Student: The target is the type II toxin-antitoxin system PemK/MazF family toxin from Clostridium perfringens.

Target sequence: MARKIDTRFKRGDVLLIDLGQEVKGSEQKGKRPCVVISNNRGNGFSPVLTVLSITSQQKAAIPTHVEIEKSLENGLTYDKSLVLAEQVRTISKERVIRKFGTLSEDDMQKVDKAIMKSLFN

Starting nanobody, numbered sequentially: EVQLVESGGGLVQPGGSLRLSCAASGFTFNVLLMSWVRQAPGKGLEWVSYINVESGSTNYADSVKGRFTISRDNSKNTLYLQMNSLRAEDTASYYCARVLAGGGISIVWGQGTLVTVSS

This is the structural model for those sequences.
């Protein structure tokens, strides 16, 4: 019998995640929207997800911040939000509270570029 | 784990072409991006191009758009970079990289292949 992969979470999903209160520095804390960046093969097999924080707070315009407009598909509630590619978190799937929606492929392409800017020049 | 070996570098005249290959051995589930990264003499690392593994979407640094093409052959587990209209400023060591997104972000590097563009 083949093992069933977990299909609840996919790359681009916008999830409400409980990050807890023990967060360092300027990292996001509490219950936050986050976007899944890990690929779907990994999402299916691992008890954890790799995510980036999303904020509605105004922040400096830097290459690792991706502006996202709310849409029916992504389920974000503020007109504009920022994906923070420098705020990478590994989280247990048990920390996921609910799914808001999914970012468009166009927005996920901008996220990939921001990840590369976070890693390289 | 995965290991990466680049090939195809060499000396080429300005305006010339080269095709780099990156053969991977091994396997991992958590690859986010397959990438080419270069380092010119005395300079830092510069990403050149990448493919998102899930979507197949590609992107290029502004300095190489229209001249370089990234592609992959999944049956051979190989990543390619076709470099056309080469310029002296393209002289660098070119590294194949895989960006992993599982348990955080990490990078698997190849050993590099040298491209020299000189008349």
């Amino acid at each position: 019998m083949a093992r069933k992969i977990d299909t609840r979470f996919k790359r681009g999903d916008v999830l409400l995640i409980d990050l807890g209160q023990e967060v360092k520095g300027s990292e996001q804390k509490g219950k936050r929207p986050c976007v899944v960046i890990s690929n779907n093969r990994g999402n299916g097999f691992s008890p954890v997800l790799t995510v980036l924080s999303i904020t509605s707070q105004q922040k400096a315009a830097i290459p690792t911040h991706v502006e996202i407009e709310k849409s029916l598909e992504n389920g974000l509630t503020y007109d504009k939000s920022l994906v923070l590619a420098e705020q990478v978190r590994t989280i247990s799937k048990e920390r996921v509270i609910r799914k808001f929606g999914t970012l468009s492929e166009d927005d996920m392409q901008k996220v990939d570029k921001a990840i590369m800017k976070s890693l390289f020049n | 784990e995965v290991q990466l070996v680049e090939s195809g570098g060499g000396l080429v005249q300005p305006g010339g072409s080269l095709r780099l290959s990156c053969a991977a051995s091994g396997f991992t589930f958590n690859v986010l991006l397959m990438s080419w990264v270069r380092q010119a003499p005395g300079k830092g690392l510069e990403w050149v191009s990448y493919i998102n593994v899930e979507s197949g979407s590609t992107n290029y640094a502004d300095s190489v758009k229209g001249r370089f093409t990234i592609s992959r052959d999944n049956s051979k587990n190989t990543l390619y970079l076709q470099m056309n209209s080469l310029r002296a400023e393209d002289t660098a060591s070119y590294y194949c990289a895989r960006v992993l997104a599982g348990g955080g972000i990490s990078i698997v590097w190849g050993q590099g292949t040298l491209v020299t563009v000189s008349s």

Tutor: All structures and binding changes here are computed predictions rather than measurements.

Student: What comes of the first round, with glutamine in place of the binder's Leu32, phenylalanine in place of Ser57 and leucine in place of Ile107?

Tutor: This is predicted to weaken binding greatly. Originally, Leu32 rests against the target's Ile37 and Ile115, Ser57 hydrogen-bonds to its Glu105 and Gln109, and Ile107 meets its Leu119 and Phe120. The variant cannot be placed reliably, so its contacts are unknown.

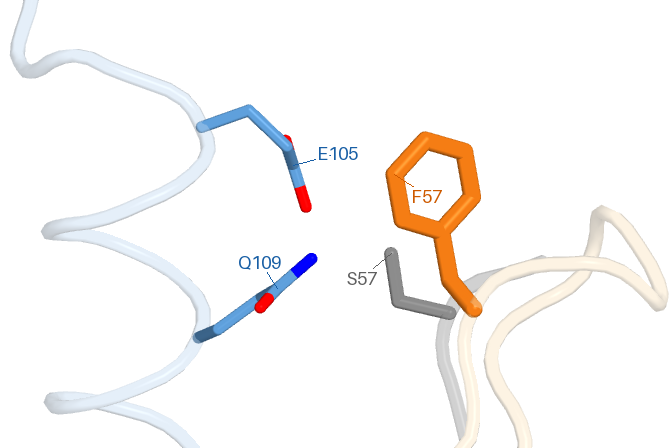
Phenylalanine in place of Ser57, overlaid on the earlier pose near Glu105 and Gln109, with old side chains gray, new ones orange and target residues blue. These views use one predicted model apiece and draw its polar contacts as dashes; some don't hold up in repeat predictions, and the text doesn't count them.

Student: And serine in place of Ala101 with glutamine in place of Gly102, in CDR3?

Tutor: Predicted binding weakens. Ser101 keeps alanine's contact with the target's Thr50, adds a backbone hydrogen bond there and reaches its Ser38. Gln102 finds no lasting partner where glycine grazed Thr50, and may constrain the loop.

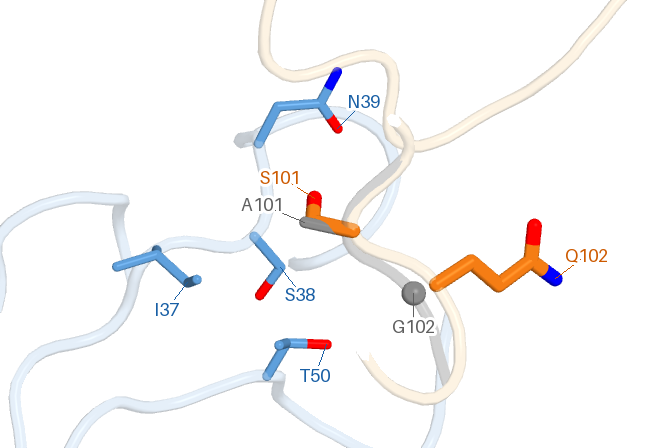
Serine in place of Ala101 and glutamine in place of Gly102, near the target's Ser38 and Thr50.

Student: What about tryptophan in place of Tyr50 and threonine in place of Ser57, in CDR2?

Tutor: The pair is predicted to weaken binding sharply. Tryptophan still covers the target's Asp112 and Met116 but, lacking tyrosine's hydroxyl, loses the hydrogen bond to its Lys113 backbone. Threonine drops serine's hydrogen bonds too.

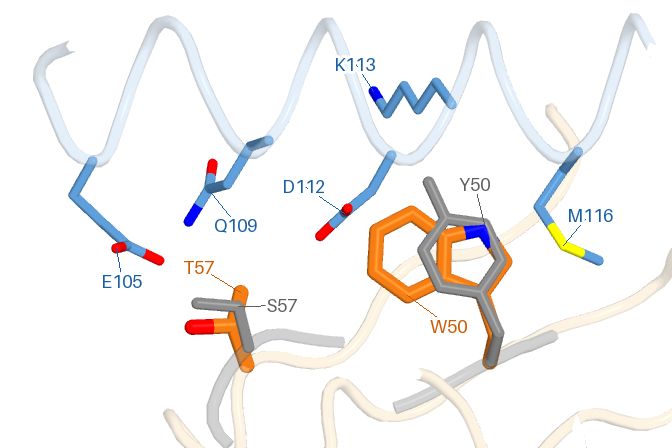
Tryptophan in place of Tyr50 and threonine in place of Ser57, beside the target's Gln109, Asp112, Lys113 and Met116.

Student: Valine in place of Tyr50, with alanine in place of Gly102?

Tutor: Binding is expected to weaken. The shorter valine reaches only the target's Met116, and Ala102 makes no stable contact. A new salt bridge from the binder's Asp62 to the target's Lys113 apparently cannot compensate.

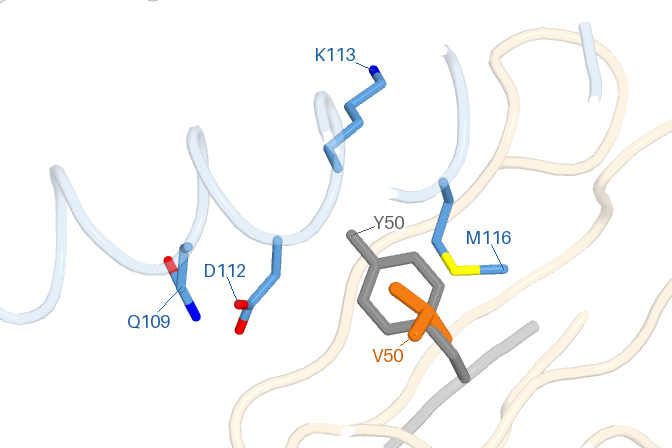
Valine in place of Tyr50, near the target's Asp112, Lys113 and Met116.

Student: Tyrosine in place of Ser57, alone?

Tutor: That is predicted to strengthen binding, and it becomes the running best. Serine's hydrogen bonds go, but tyrosine lies against the target's Gln109, and the binder's Ile105 gains contact with the target's Ile37. The ring's broader surface may outweigh exposed hydrogen bonds that compete with water.

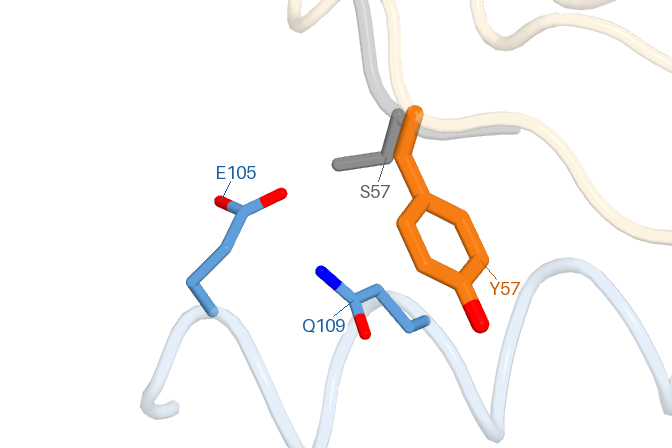
Tyrosine in place of Ser57, beside the target's Glu105 and Gln109.

Student: Building on that, alanine in place of Ser55 and phenylalanine in place of Tyr57?

Tutor: Weaker binding is predicted. Alanine loses serine's faint contact with the target's Glu105, while phenylalanine meets both Glu105 and Gln109. Each substitution removes a hydroxyl, which may suit this polar patch poorly.

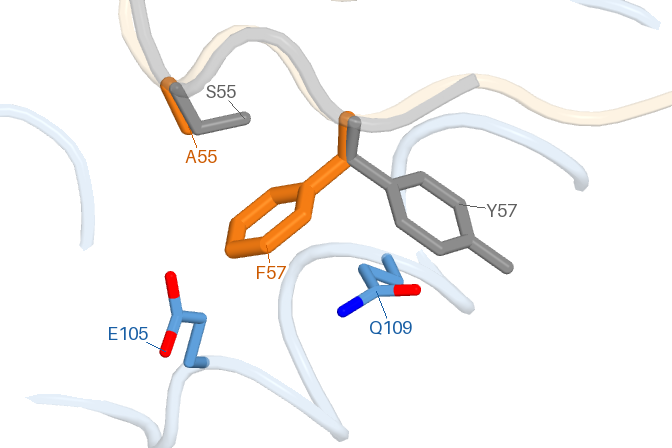
Alanine in place of Ser55 and phenylalanine in place of Tyr57, near the target's Glu105 and Gln109.

Student: How about tyrosine in place of Phe29, leucine in place of Tyr50 and asparagine in place of Gly104?

Tutor: Together they weaken predicted binding. Tyr29 keeps the target's Asn39 and Arg41 but loses its Gly42, and Asn104 adds a hydrogen bond to its Thr90. Leucine gives up the bond to the target's Lys113 backbone, a plausible cost.

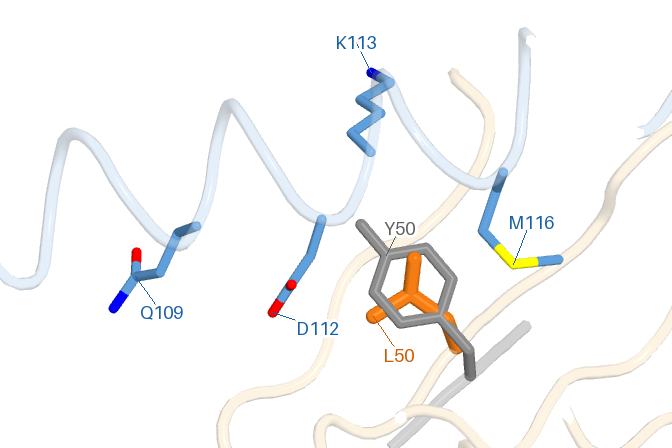
Leucine in place of Tyr50, by the target's Asp112, Lys113 and Met116.

Student: Just tyrosine in place of Glu54?

Tutor: It is predicted to weaken binding. Tyrosine still hydrogen-bonds to the target's Asn40, though no longer to its backbone. Glutamate's charge may also be a better match for the target's nearby Arg11 and Arg41.

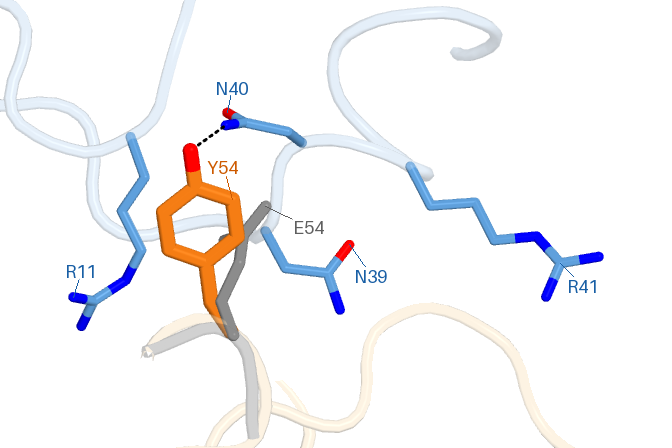
Tyrosine in place of Glu54, among the target's Arg11, Asn40 and Arg41.

Student: Tyrosine in place of Leu33, aspartate in place of Glu54 and phenylalanine in place of Tyr57?

Tutor: Predicted binding weakens steeply, and no trustworthy pose emerges. Leu33 normally sits against the target's Asp112 and Met116, where a ring might crowd, and aspartate has less reach toward its Asn40. Neither explanation is isolated.

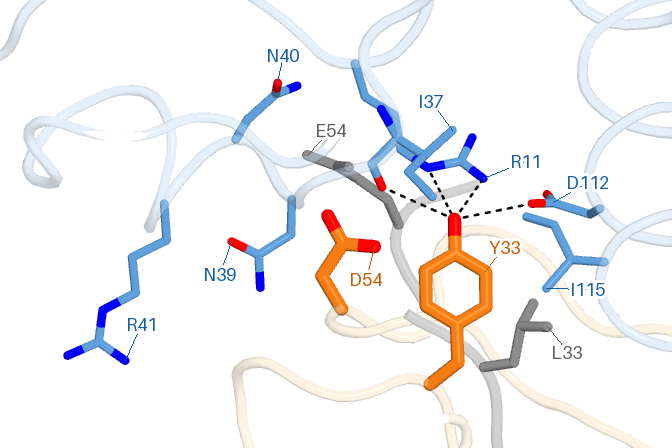
Tyrosine in place of Leu33 and aspartate in place of Glu54, near the target's Asn40 and Asp112.

Student: What does tryptophan in place of Asn52 do?

Tutor: By itself it is predicted to weaken binding severely, leaving the pose uncertain. Asn52 hydrogen-bonds to the target's Asp112, and a bulky indole probably cannot fit that polar spot.

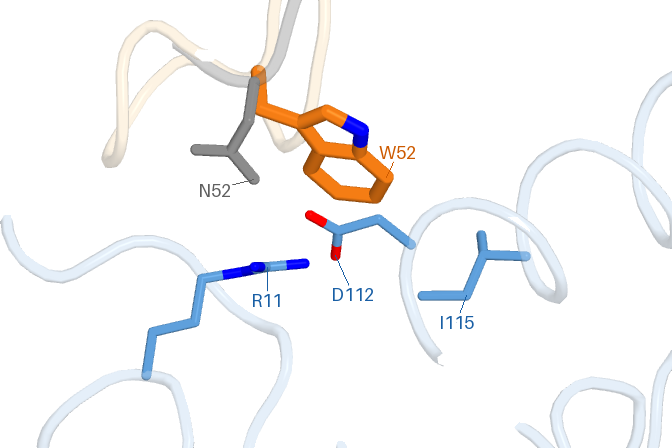
Tryptophan in place of Asn52, near the target's Arg11, Asp112 and Ile115.

Student: Tyrosine in place of Glu54, now with leucine in place of Tyr57?

Tutor: Much weaker binding is expected. This time Tyr54 bonds to the target's Asn40 backbone and meets its Arg11 and Asn39, while Leu57 touches its Glu105 and Gln109. The binder's Val31 loses its hydrogen bond to Asn39, but the contacts hardly explain so large a drop.

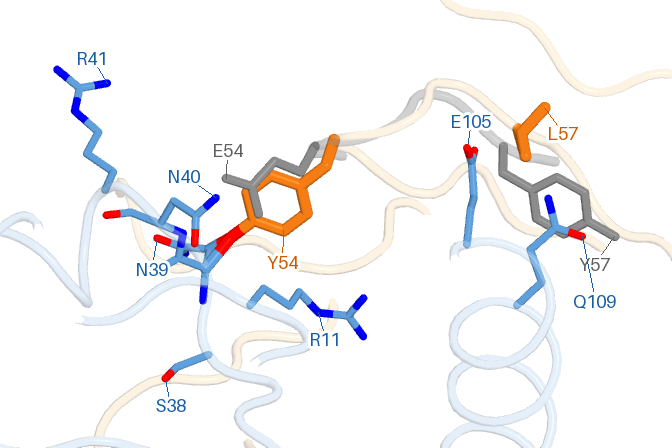
Tyrosine in place of Glu54 and leucine in place of Tyr57, with the target's Asn39, Asn40 and Gln109.

Student: In CDR1, valine in place of Leu32 and phenylalanine in place of Leu33?

Tutor: These are predicted to weaken binding substantially. Valine loses leucine's contact with the target's Arg11, and phenylalanine keeps its Met116 but not Asp112. The binder's Phe29 and Val31 both lose backbone hydrogen bonds to the target's Asn39, suggesting the loop shifts.

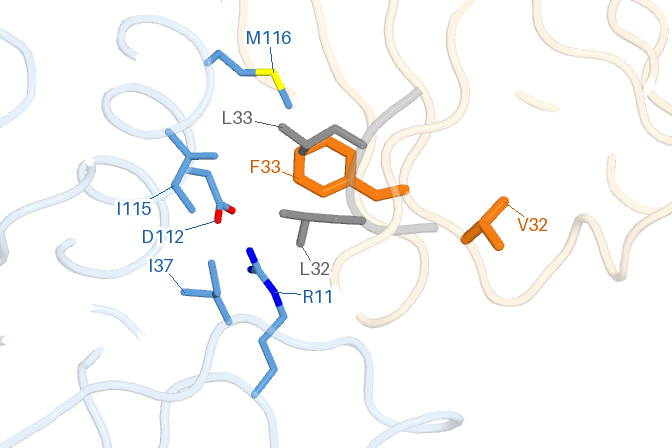
Valine in place of Leu32 and phenylalanine in place of Leu33, near the target's Arg11, Asp112 and Met116.

Student: Tryptophan in place of Phe27 and aspartate in place of Asn30?

Tutor: Predicted binding strengthens, so both join the running best. Position 27 stays free of persistent target contact, and position 30 still only brushes the target's Asn39. The binder's Ala101 and Gly104 gain backbone hydrogen bonds to the target's Thr50, so the effect may be indirect.

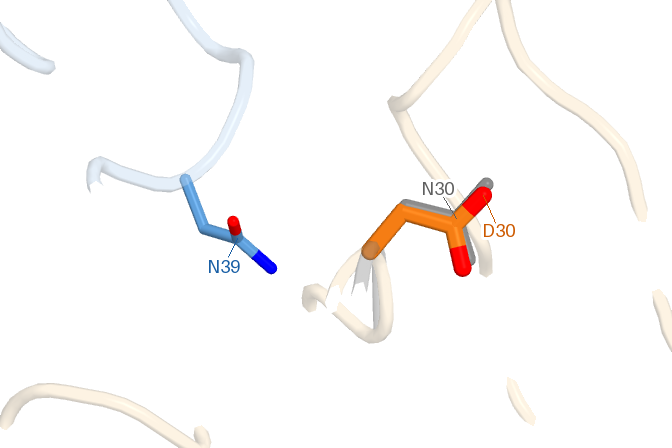
Aspartate in place of Asn30, beside the target's Asn39.

Student: Serine in place of Phe29?

Tutor: Predicted binding is essentially unchanged, and Phe29 stays. Serine loses the hydrogen bond to the target's Asn39 and the contact with its Arg41, while the binder's Val99 gains the target's Phe120. The ring seems dispensable.

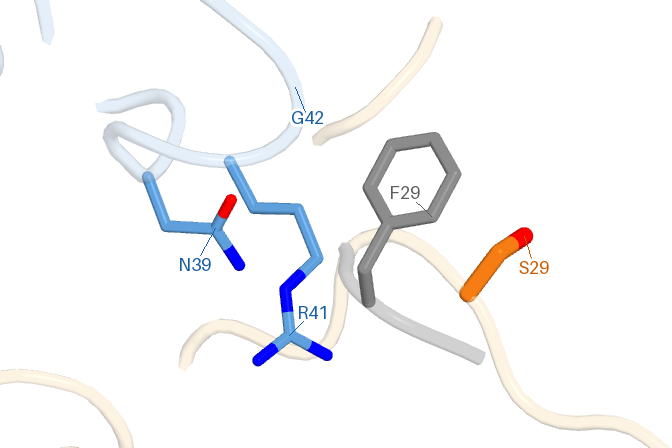
Serine in place of Phe29, near the target's Asn39 and Arg41.

Student: Glutamate in place of Leu32 and serine in place of Tyr57?

Tutor: The model predicts far weaker binding, with no dependable pose. Leu32 touches the target's Arg11, but glutamate would also bring charge near its Ile37, Ile115 and Asp112. Serine meanwhile undoes the favorable ring against the target's Gln109.

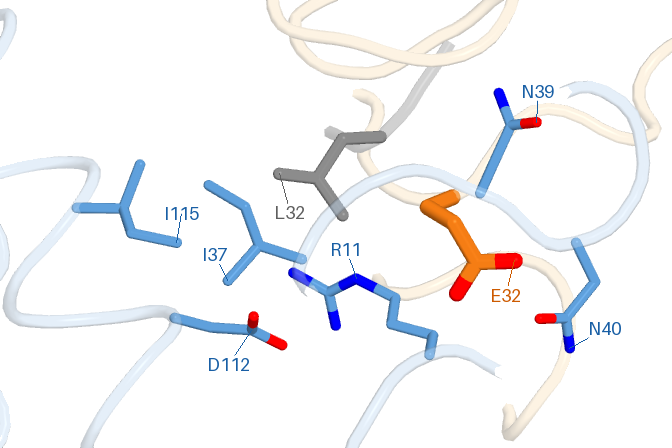
Glutamate in place of Leu32, near the target's Arg11, Ile37, Asp112 and Ile115.

Student: Threonine in place of Ser55, isoleucine in place of Val99 and arginine in place of Gly103?

Tutor: The combination is predicted to strengthen binding and becomes the running best. Valine touched the target's Leu119; the larger isoleucine also reaches its Met116 and Phe120, plausibly filling a hydrophobic gap. Arg103 settles against the target's Val48, and Thr55, like serine, only skims its Glu105. No substitution can be credited alone.

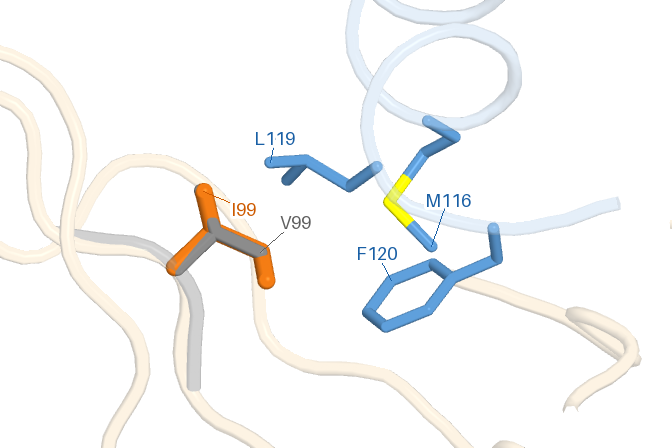
Isoleucine in place of Val99, against the target's Met116, Leu119 and Phe120.

Student: Serine in place of Glu54, leucine in place of Arg103 and arginine in place of Gly104?

Tutor: They are predicted to weaken binding heavily. Serine keeps the bond to the target's Asn40 backbone but loses the packing there. Leu103 leaves the target's Val48, and Arg104 forfeits backbone hydrogen bonds to its Thr50 and Thr90, perhaps by distorting the turn.

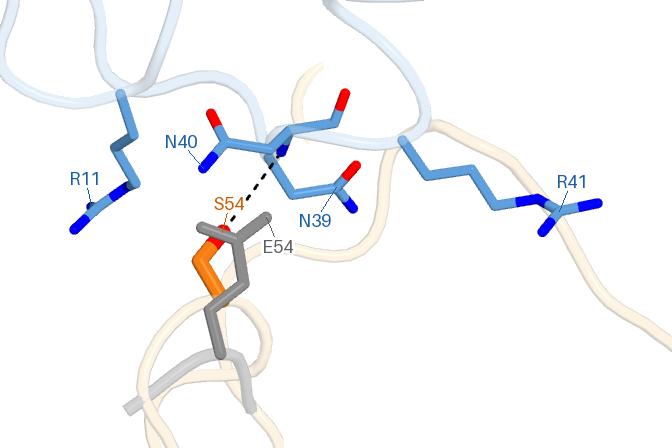
Serine in place of Glu54, near the target's Asn39 and Asn40.

Student: Tyrosine in place of Leu33, aspartate in place of Tyr50 and asparagine in place of Thr55?

Tutor: Expected binding weakens drastically, and the pose is unresolved. Leu33 and Tyr50 normally cover the target's Asp112 and Met116, where aspartate could be repelled and a new ring crowded. Thr55 had little contact to lose.

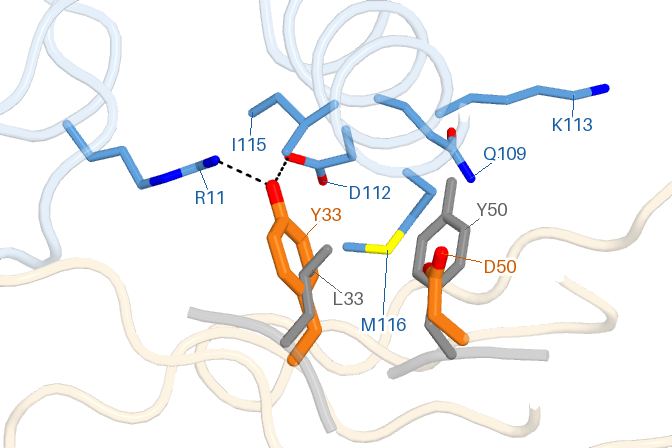
Tyrosine in place of Leu33 and aspartate in place of Tyr50, near the target's Asp112, Lys113 and Met116.

Student: Which design is best overall?

Tutor: The one carrying Trp27, Asp30, Thr55, Tyr57, Ile99 and Arg103, predicted to bind far more strongly than the start, with a confidently modelled interface.

Its sequence: EVQLVESGGGLVQPGGSLRLSCAASGWTFDVLLMSWVRQAPGKGLEWVSYINVETGYTNYADSVKGRFTISRDNSKNTLYLQMNSLRAEDTASYYCARILAGRGISIVWGQGTLVTVSS

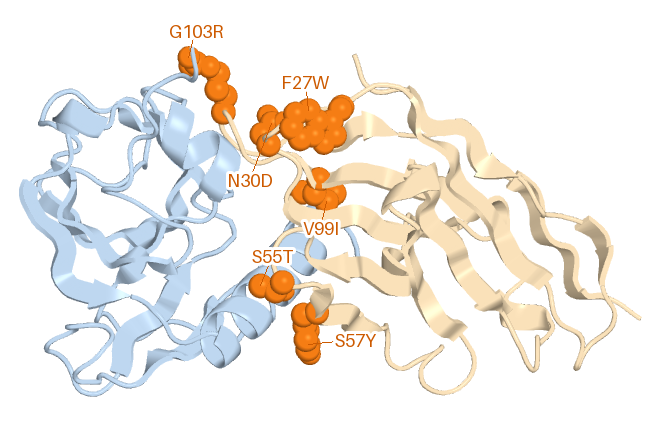
The final complex, with the target pale blue, the binder pale orange and side chains differing from the start as orange spheres.

Student: What does this target want from a binder?

Tutor: The predictions favor hydrophobic cover for the target's Met116, Leu119 and Phe120, supplied by the binder's Leu33, Ile99, Ile105 and Ile107 and framework residues including Trp47. Around that patch, they favor Tyr50 bonding to the target's Lys113 backbone, compact Asn52 at its Asp112, Glu54 at its Asn40 and Tyr57 against its Gln109. The binder's Gly102 and Gly104 seem suited to backbone bonding along the target's Thr50.

They argue against tryptophan at binder position 52 and tyrosine at 54. Less certainly, since these changes come in combinations, they disfavor replacing Tyr50, rings at 33, shorter or polar side chains at 32, and giving up those glycines.